Refining an antibody against a Shimazuella Hsp20 family protein

A histidine on a short helical turn stands among the strands and loops of this site on an Hsp20 family protein from Shimazuella. The binder is an antibody Fv. Every structure and every effect on binding described here is computed by a model, and none is measured.

Target sequence: MKKHNFSQVHELAKAFLGEDFFNEMGQISSSPPSEPIADVYHSRNEVIVVINLPGMENIHTVDFQVEDTDLKIKGSFESPYEAYESSLMERKRGVFERTIPLRDKVFQKYSSARYKKGVLELRYRKQPG

Starting antibody: VH: QVQLVQSGAEVKKPGSSVKVSCKASGGNSNINNISWVRQAPGQGLEWMGSINLLVEKTNYAQKFQGRVTITADESTSTAYMELSSLRSEDTAVYYCARRGFLGKMHWGQGTLVTVSS VL: DIQMTQSPSSVSASVGDRVTITCRASQGVGSKLNWYQQKPGKAPKLLIYAASKLQSGVPSRFSGSGSGTDFTLTISSLQPEDFATYYCQQRYKGYTFGQGTKVEIK

The two are predicted to dock like this:
């Protein structure tokens, strides 16, 4: 697969902006977010982790645990349609494992955990200090 | 390194009920998904039902529908299984298990329930 | 409920033998099938998950195959510690077990 005249554009950008700028642009656009994608929110007393896990019929197979200031989550994107013949398969499948930084120390036991509308919401209380 | 610790052995009369507890302790003490499985003496494993607090649903095996009630208390990290209208064939070891990654189960130590007249 | 039927109910074998246990589901379960080993007085131990994937710490002489309704657990060379009862379990709808297969020393 060949993109258009990238080397020509590259030389012009290098001449005008400098090589360090061009290298930094490449790093900034490096990789897509890890799966599953998530947001982390903070209040005075809580860290709230919101994780996109669409279509999880067996959400109970998702394992999540706090280690230090990180939330580790692992599981498998599984389909309830496994018994059917398929002709197109584009959805995420297979095992995932992600470490989600929380920034703050929290108690290991969540204060709430709920899965609704394809979203897993976890709430953890912050530790003092 | 979670541990599931179950309540002690019980002796019950036919027609009565039993409620077995299962407390999660240690590092990851999540009890958001608990299954109950029993094994009568010399018999195989028999799934009774499961609770999933993440989606607020309880699922019972057809054989036990109407006799079993599975509940959980997140604040105490404790799940419960209550079996009513006990018969002698309900004599078994009752296990709680937490489902994890790919449906792998982490088992409690078991609770012997003996039903005798 | 999905019914799981194991065959045989028991097998008498010697150390070094190849042992094959089959499991049939009453309806398709895809690859959502686990195999467990249970020794007397102990909770079951996971051997194979997702029909064919070997659990960490389980010896490579254990293997699983199949999908849909028909599944096989194979022990390629039976060892003294493998004398136990083996169960399949579907996790597609509920978590029903097969009736078990007892592997005994000949």
């Amino acid at each position: 697969m060949k993109k258009h005249n990238f080397s020509q554009v590259h030389e012009l950008a290098k001449a005008f902006l400098g090589e360090d700028f061009f290298n930094e642009m490449g790093q900034i656009s490096s990789s897509p977010p890890s799966e599953p994608i998530a947001d982390v929110y903070h209040s005075r007393n809580e860290v709230i982790v919101v994780i996109n896990l669409p279509g999880m019929e067996n959400i109970h197979t998702v394992d999540f645990q706090v280690e230090d200031t990180d939330l580790k989550i692992k599981g498998s994107f599984e389909s309830p349609y496994e018994a059917y013949e398929s002709s197109l398969m584009e959805r995420k499948r297979g095992v995932f494992e992600r470490t989600i930084p929380l920034r703050d120390k929290v108690f290991q036991k969540y204060s709430s955990a709920r899965y609704k509308k394809g979203v897993l919401e976890l709430r953890y209380r912050k530790q003092p200090g | 390194q979670v541990q599931l610790v179950q309540s002690g052995a019980e002796v019950k009369k036919p027609g009565s009920s039993v409620k077995v507890s299962c407390k999660a302790s240690g590092g990851n003490s999540n009890i958001n998904n608990i299954s109950w499985v029993r094994q009568a003496p010399g018999q195989g494993l028999e799934w009774m039902g499961s609770i999933n607090l993440l989606v607020e649903k309880t699922n019972y095996a057809q054989k036990f529908q109407g006799r079993v009630t599975i509940t959980a208390d997140e604040s105490t990290s404790t799940a419960y299984m209550e079996l009513s209208s006990l018969r002698s064939e309900d004599t078994a070891v009752y296990y709680c298990a937490r489902r994890g990654f790919l449906g792998k189960m982490h088992w409690g130590q078991g609770t012997l329930v003996t039903v005798s007249s | 409920d999905i019914q799981m039927t194991q065959s045989p109910s028991s097998v008498s074998a010697s150390v070094g033998d190849r042992v094959t246990i089959t499991c049939r589901a009453s309806q398709g379960v895809g690859s959502k099938l686990n195999w467990y080993q249970q020794k007397p007085g102990k909770a079951p131990k996971l051997l194979i998950y997702a029909a064919s994937k070997l659990q960490s710490g389980v010896p490579s002489r254990f293997s699983g195959s199949g999908s849909g309704t028909d599944f096989t657990l194979t022990i390629s060379s039976l060892q003294p510690e493998d004398f136990a009862t083996y169960y399949c379990q579907q996790r597609y709808k509920g978590y029903t077990f097969g009736q078990g297969t007892k592997v005994e020393i000949k």

Numbering is sequential along each chain. Antibody residues are labelled heavy or light, and all others belong to the target. Initially, heavy CDR-H1 lies by Asp63, Phe64 and Tyr110, heavy CDR-H2 by Ile59 and Ala113 to Tyr115, and heavy CDR-H3 by His60 and Thr61, while the light chain reaches His60 and Glu78. Each candidate is made from, and compared with, the template, meaning the best design so far.

1. The first candidate is light Lys32Arg/Arg91Tyr. Light Lys32 in CDR-L1 rests against Glu78, and light Arg91 in CDR-L3 forms a salt bridge with it. Judged against the template, the pair confers no appreciable change in predicted binding and is not kept. Light Arg32 now pairs with Glu57 and Glu78, while light Tyr91 leans on Thr61. The new salt bridges may simply offset the lost one.

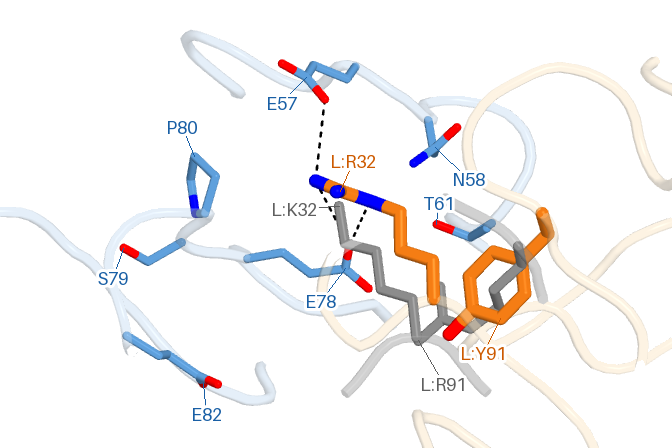
Light Lys32Arg/Arg91Tyr with Glu57, Thr61 and Glu78; in close-ups, old side chains are gray, new ones orange and target residues blue. In every panel, a dashed line is a polar contact in that particular model; the text counts only contacts that most of the models share.

2. Next comes heavy Leu54Asp with light Tyr95His. Heavy Leu54 in CDR-H2 sits against Ile59 and Ala113, its backbone hydrogen-bonded to that of Tyr115. Light Tyr95 in CDR-L3 hydrogen-bonds to His60. The predicted verdict is an impaired binder, and the template stays. The model cannot place this candidate reliably. A carboxylate probably suits the nonpolar surroundings poorly, though either substitution could be responsible.

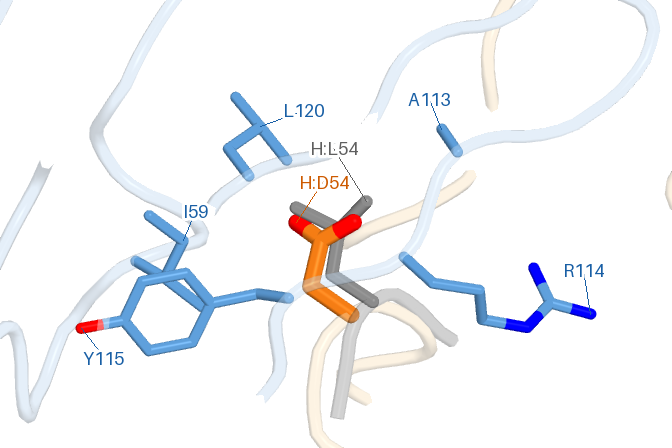
Heavy Leu54Asp, laid onto the template's pose, with Ile59, Ala113 and Tyr115.

3. In heavy Asn30Val/Leu53Gln, the CDR-H1 asparagine being replaced lies against Tyr110, and the CDR-H2 leucine only grazes Ala113 and Arg114. Binding after these substitutions is predicted to be weaker, so both are dropped. No dependable complex emerges, leaving it unclear whether the loss of a polar amide or of a nonpolar leucine matters more.

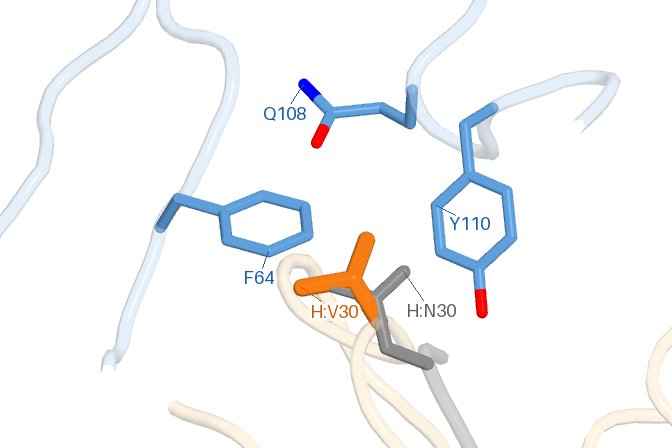
Heavy Asn30Val with Phe64, Gln108 and Tyr110.

4. Heavy Gly103Asp adds a side chain in CDR-H3, where the glycine just brushes Thr61. Compared with the template, it confers improved predicted binding and is carried forward. Heavy Asp103 hydrogen-bonds to His60 and settles against Thr61, although framework heavy Ser75 loses its backbone bond to Lys109. A short carboxylate is a good partner for a histidine ring, which likely explains the gain.

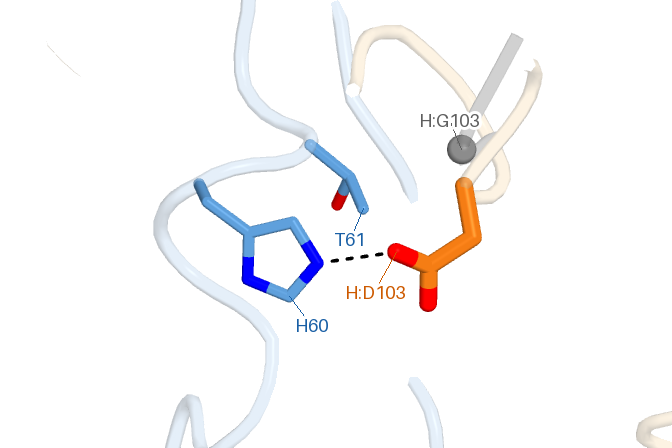
Heavy Gly103Asp with His60 and Thr61.

5. This candidate combines heavy Asn32Arg with light Lys32Arg. Heavy Asn32 in CDR-H1 makes only glancing contact with Phe64 and Tyr110, and light Lys32 now forms a salt bridge with Glu78. The model's verdict is an improved binder, which becomes the template. Heavy Arg32 lies along both aromatic residues and hydrogen-bonds to the Phe64 backbone, while light Arg32 preserves the bridge. Heavy Asn30 trades a bond to the Phe64 backbone for one to the Tyr110 backbone, and heavy Glu74 loses its bridge to Arg114. The long reach of heavy Arg32 is a plausible cause, but neither substitution is tested alone.

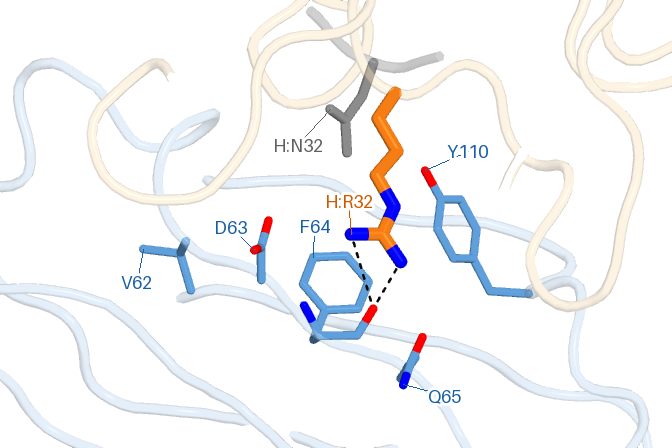
Heavy Asn32Arg with Asp63, Phe64 and Tyr110.

6. Heavy Leu54Glu is paired with light Arg32His, replacing the leucine against Ile59 and Ala113 and the arginine bridged to Glu78. Predicted binding afterward is far weaker, and the template is unchanged. The model finds no convincing arrangement. Charge in a nonpolar spot and a mostly neutral histidine facing Glu78 could both contribute.

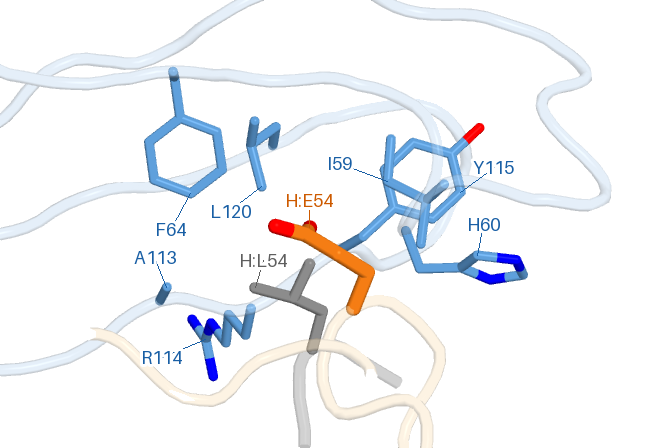
Heavy Leu54Glu, laid onto the template's pose, with Ile59, Ala113 and Leu120.

7. Heavy Leu54Ala, on its own, trims the side chain touching Ile59 and Ala113 to a methyl group. Against the template, it confers greatly diminished predicted binding and is discarded. Again the antibody has no reliable placement. Alanine adds no charge and can still make backbone hydrogen bonds, so the position appears to need nonpolar bulk.

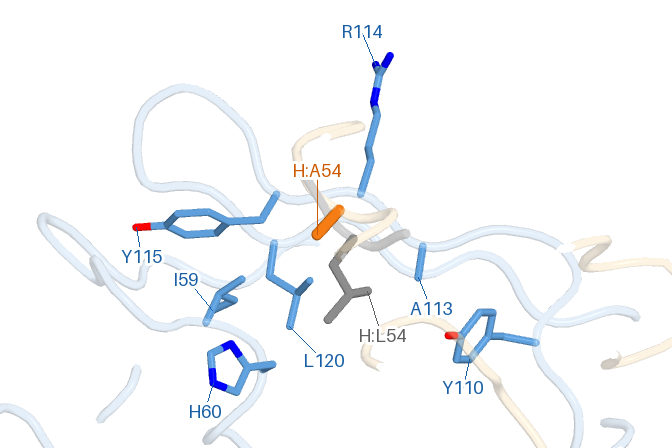
Heavy Leu54Ala, laid onto the template's pose, with Ile59, Ala113 and Tyr115.

8. Heavy Asn28Tyr replaces a CDR-H1 amide that hydrogen-bonds to the Phe64 backbone. The computed verdict is a severely impaired binder, and the asparagine stays. Heavy Tyr28 merely skims Asp63 and Gln108, and heavy Phe101 loses contacts with Asp63 and Val95. Renewed contacts with Arg114 do not compensate. The ring is probably too large to reproduce the close fit of the amide to the strand.

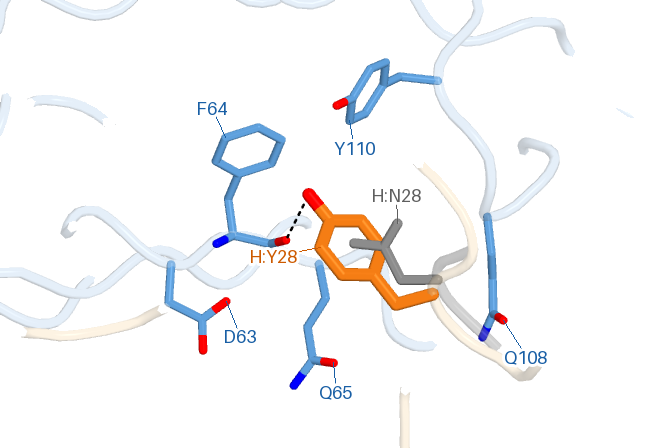
Heavy Asn28Tyr with Asp63, Phe64 and Gln108.

9. Heavy Asn52Ile exchanges a CDR-H2 residue that hydrogen-bonds to His60. Binding after the substitution is predicted to be about the same, so the template stands. Heavy Ile52 rests against the histidine, and heavy Leu54 gains contact with Leu120. Nonpolar contact seems able to stand in for this particular hydrogen bond.

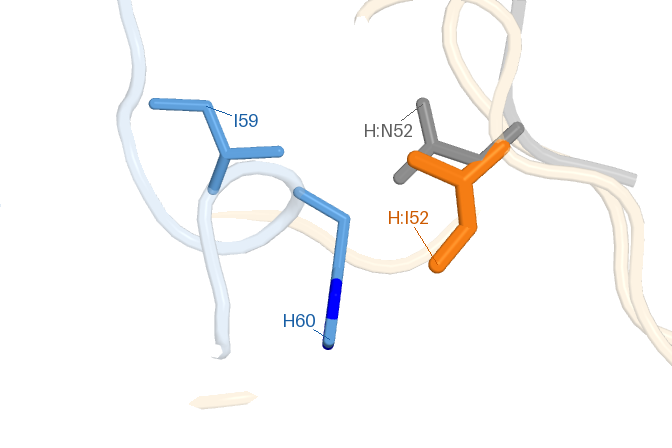
Heavy Asn52Ile with Ile59 and His60.

10. Heavy Leu54Phe/Arg99Gln alters the leucine against Ile59 and Ala113 and a CDR-H3 arginine lying against His60. Judged against the template, the pair confers improved predicted binding, and both are adopted. Heavy Phe54 keeps the leucine's contacts and extends to His60, Phe64, Tyr110 and Leu120, whereas heavy Gln99 hardly reaches His60. Heavy Arg32 leaves Phe64 and Tyr110 for a salt bridge with Asp63, and heavy Asn33 gains a hydrogen bond to His60. The ring likely fills a hydrophobic pocket more completely, although removing a positive charge beside His60 may also help.

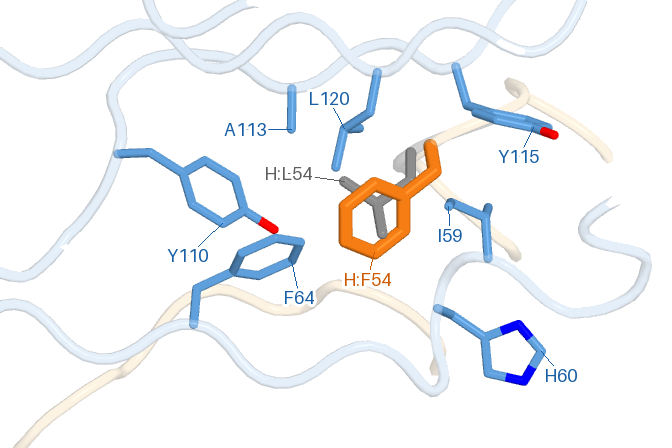
Heavy Leu54Phe with Ile59, Phe64, Tyr110, Ala113 and Leu120.

11. Heavy Phe54Gln/Glu56Gln puts amides in place of that ring and of a CDR-H2 glutamate bridged to Arg114. The predicted verdict is a greatly impaired binder, which is set aside. No trustworthy complex is modelled. A polar side chain probably fills the pocket badly, and a neutral one cannot form the salt bridge, but the effects cannot be separated.

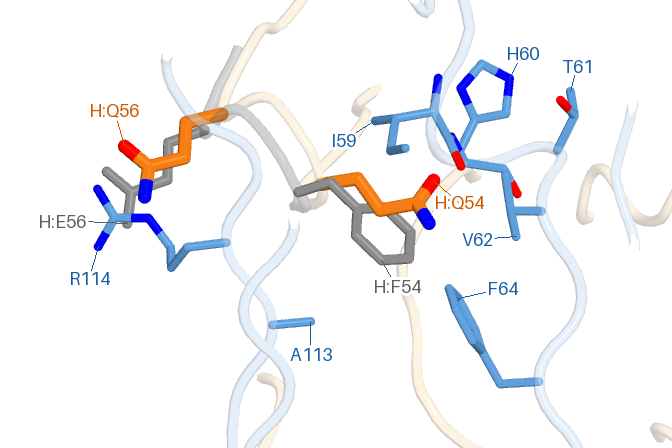
Heavy Phe54Gln/Glu56Gln, laid onto the template's pose, with Ile59, Phe64, Ala113 and Arg114.

12. Light Arg32Asn shortens a residue that, in the current template, only brushes Asn58, Glu78, Ser79 and Pro80. Predicted binding after it is weaker, and the arginine is retained. Light Asn32 has just a faint contact with Glu78, the bridge from light Arg91 to Glu78 disappears, and heavy Asp103 loses its bond to His60. Even without close contacts, a positive charge may help hold the light chain by this acidic loop.

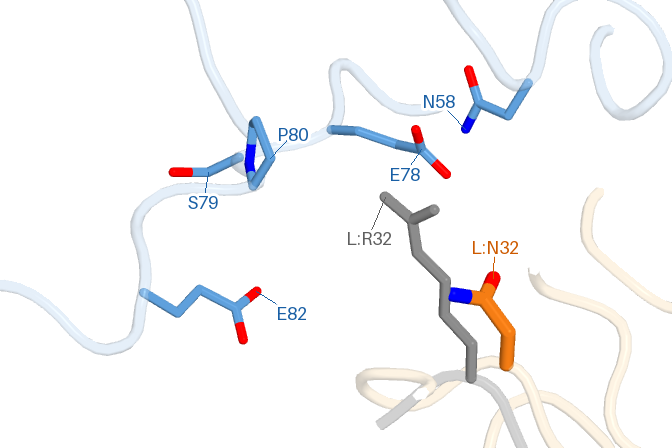
Light Arg32Asn with Asn58, Glu78, Ser79 and Pro80.

13. Heavy Asn30Gly removes a side chain from a position that lies against Lys109 and Tyr110 and hydrogen-bonds to the Tyr110 backbone. Relative to the template, it confers sharply diminished predicted binding and is not kept. The glycine scarcely meets Tyr110, and heavy Phe54 loses touch with Tyr110 and Leu120. The asparagine probably anchors CDR-H1 and helps seat the nearby ring; the flexibility of glycine may add to the cost.

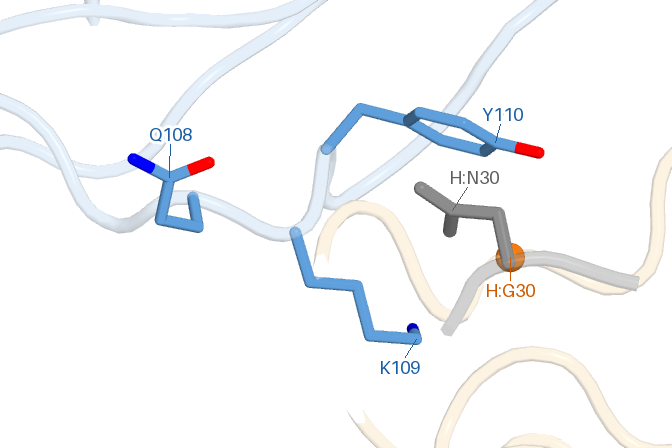
Heavy Asn30Gly with Gln108, Lys109 and Tyr110.

14. Heavy Asn30Leu/Asp103Thr changes both the asparagine bonded to the Tyr110 backbone and the aspartate bonded to His60. The model's verdict is a badly impaired binder, so the template remains. Its position on the target is uncertain. Leucine resembles asparagine in size but has no side-chain hydrogen bonding, and threonine lacks the charge of aspartate; either could account for the drop.

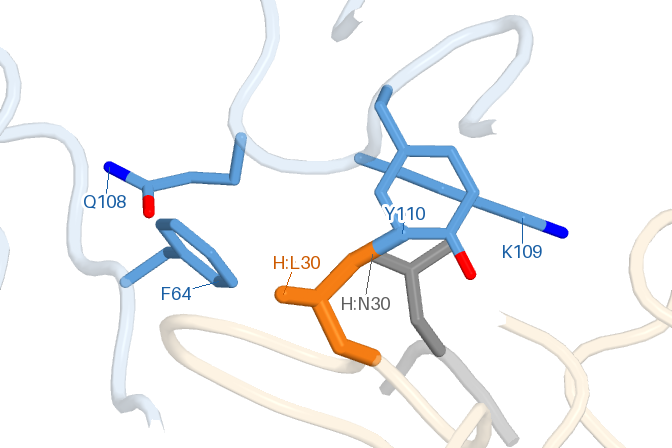
Heavy Asn30Leu with Phe64, Lys109 and Tyr110.

15. Heavy Val55Pro replaces a CDR-H2 valine resting against Tyr115. Binding is predicted to be essentially the same, and the valine stays. The proline makes no consistent target contact, heavy Phe54 loses His60 and Phe64, and heavy Asn33 loses its bond to His60. The contacts do not explain why these losses are tolerated.

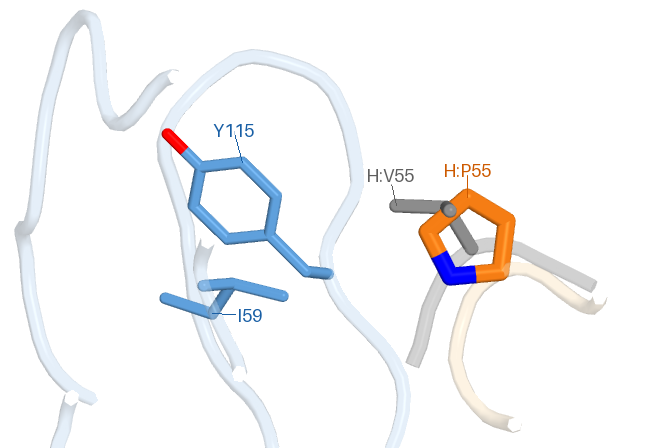
Heavy Val55Pro with Ile59 and Tyr115.

16. Heavy Asp103Glu with light Gly30Leu lengthens the acid bonded to His60 and enlarges a CDR-L1 glycine that grazes Glu82. Judged against the template, the pair confers no real change in predicted binding and is not adopted. Heavy Glu103 gives up the His60 bond and approaches the like charge of Glu78, and light Arg91 loses its bridge. Light Leu30 gains contact with Pro80, and heavy Leu102 a backbone bond with Thr61. Gains and losses may roughly cancel.

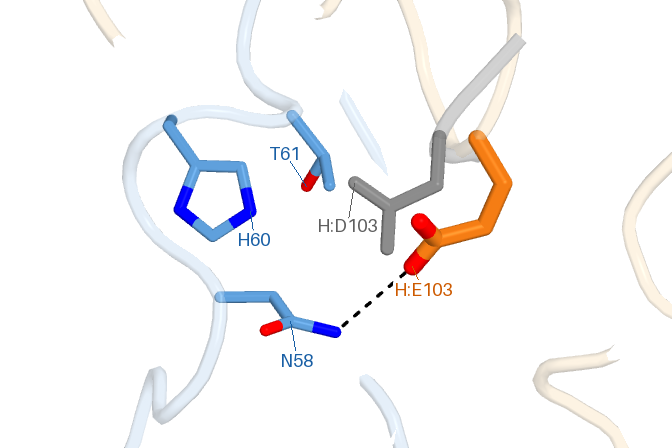
Heavy Asp103Glu with Asn58, His60 and Thr61.

17. Heavy Asn30Ser/Leu102Trp changes the asparagine at Lys109 and Tyr110 together with a CDR-H3 leucine lying against Glu78. The computed verdict is a strongly impaired binder, and neither substitution is kept. The model settles on no clear binding mode. Serine may be too short to replace the amide, and tryptophan may crowd the interface, but their shares are unknown.

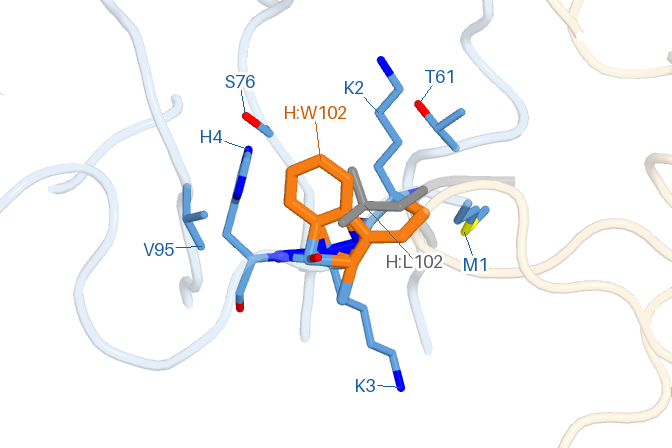
Heavy Leu102Trp with Thr61, Ser76 and Val95.

The best design overall is candidate 10, carrying heavy Asn32Arg/Leu54Phe/Arg99Gln/Gly103Asp and light Lys32Arg. It is predicted to bind far better than the starting antibody, with moderate confidence in the modelled interface.

Final antibody: VH: QVQLVQSGAEVKKPGSSVKVSCKASGGNSNIRNISWVRQAPGQGLEWMGSINLFVEKTNYAQKFQGRVTITADESTSTAYMELSSLRSEDTAVYYCARQGFLDKMHWGQGTLVTVSS VL: DIQMTQSPSSVSASVGDRVTITCRASQGVGSRLNWYQQKPGKAPKLLIYAASKLQSGVPSRFSGSGSGTDFTLTISSLQPEDFATYYCQQRYKGYTFGQGTKVEIK

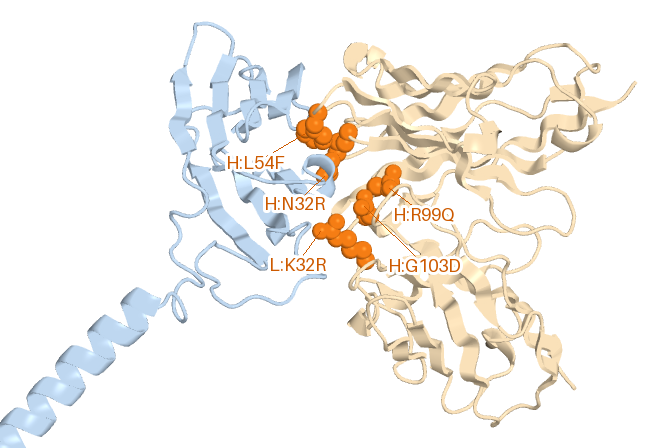
The whole final complex, with the target pale blue, the antibody pale orange and side chains that differ from the start as orange spheres.

The predictions favor a large hydrophobic side chain at heavy position 54, facing Ile59, Phe64, Tyr110, Ala113 and Leu120. The best design has phenylalanine there, and every candidate with a small, polar or acidic replacement fares worse. They also favor asparagines at heavy positions 28 and 30, bonded to the backbones of Phe64 and Tyr110. Tyrosine at the former and glycine at the latter are each costly alone.

Around His60, the model favors hydrogen-bonding partners, most clearly a short aspartate at heavy position 103, with heavy Asn33 and light Tyr95 alongside. The preferred design also matches charges, setting heavy Arg32 against Asp63, heavy Glu56 against Arg114, and light Arg91 and Arg32 near Glu78. Heavy positions 52 and 55 show some tolerance. The main predicted liabilities are emptying the hydrophobic pocket or making its occupant polar, disturbing the CDR-H1 asparagines, and removing the positive charge at light position 32.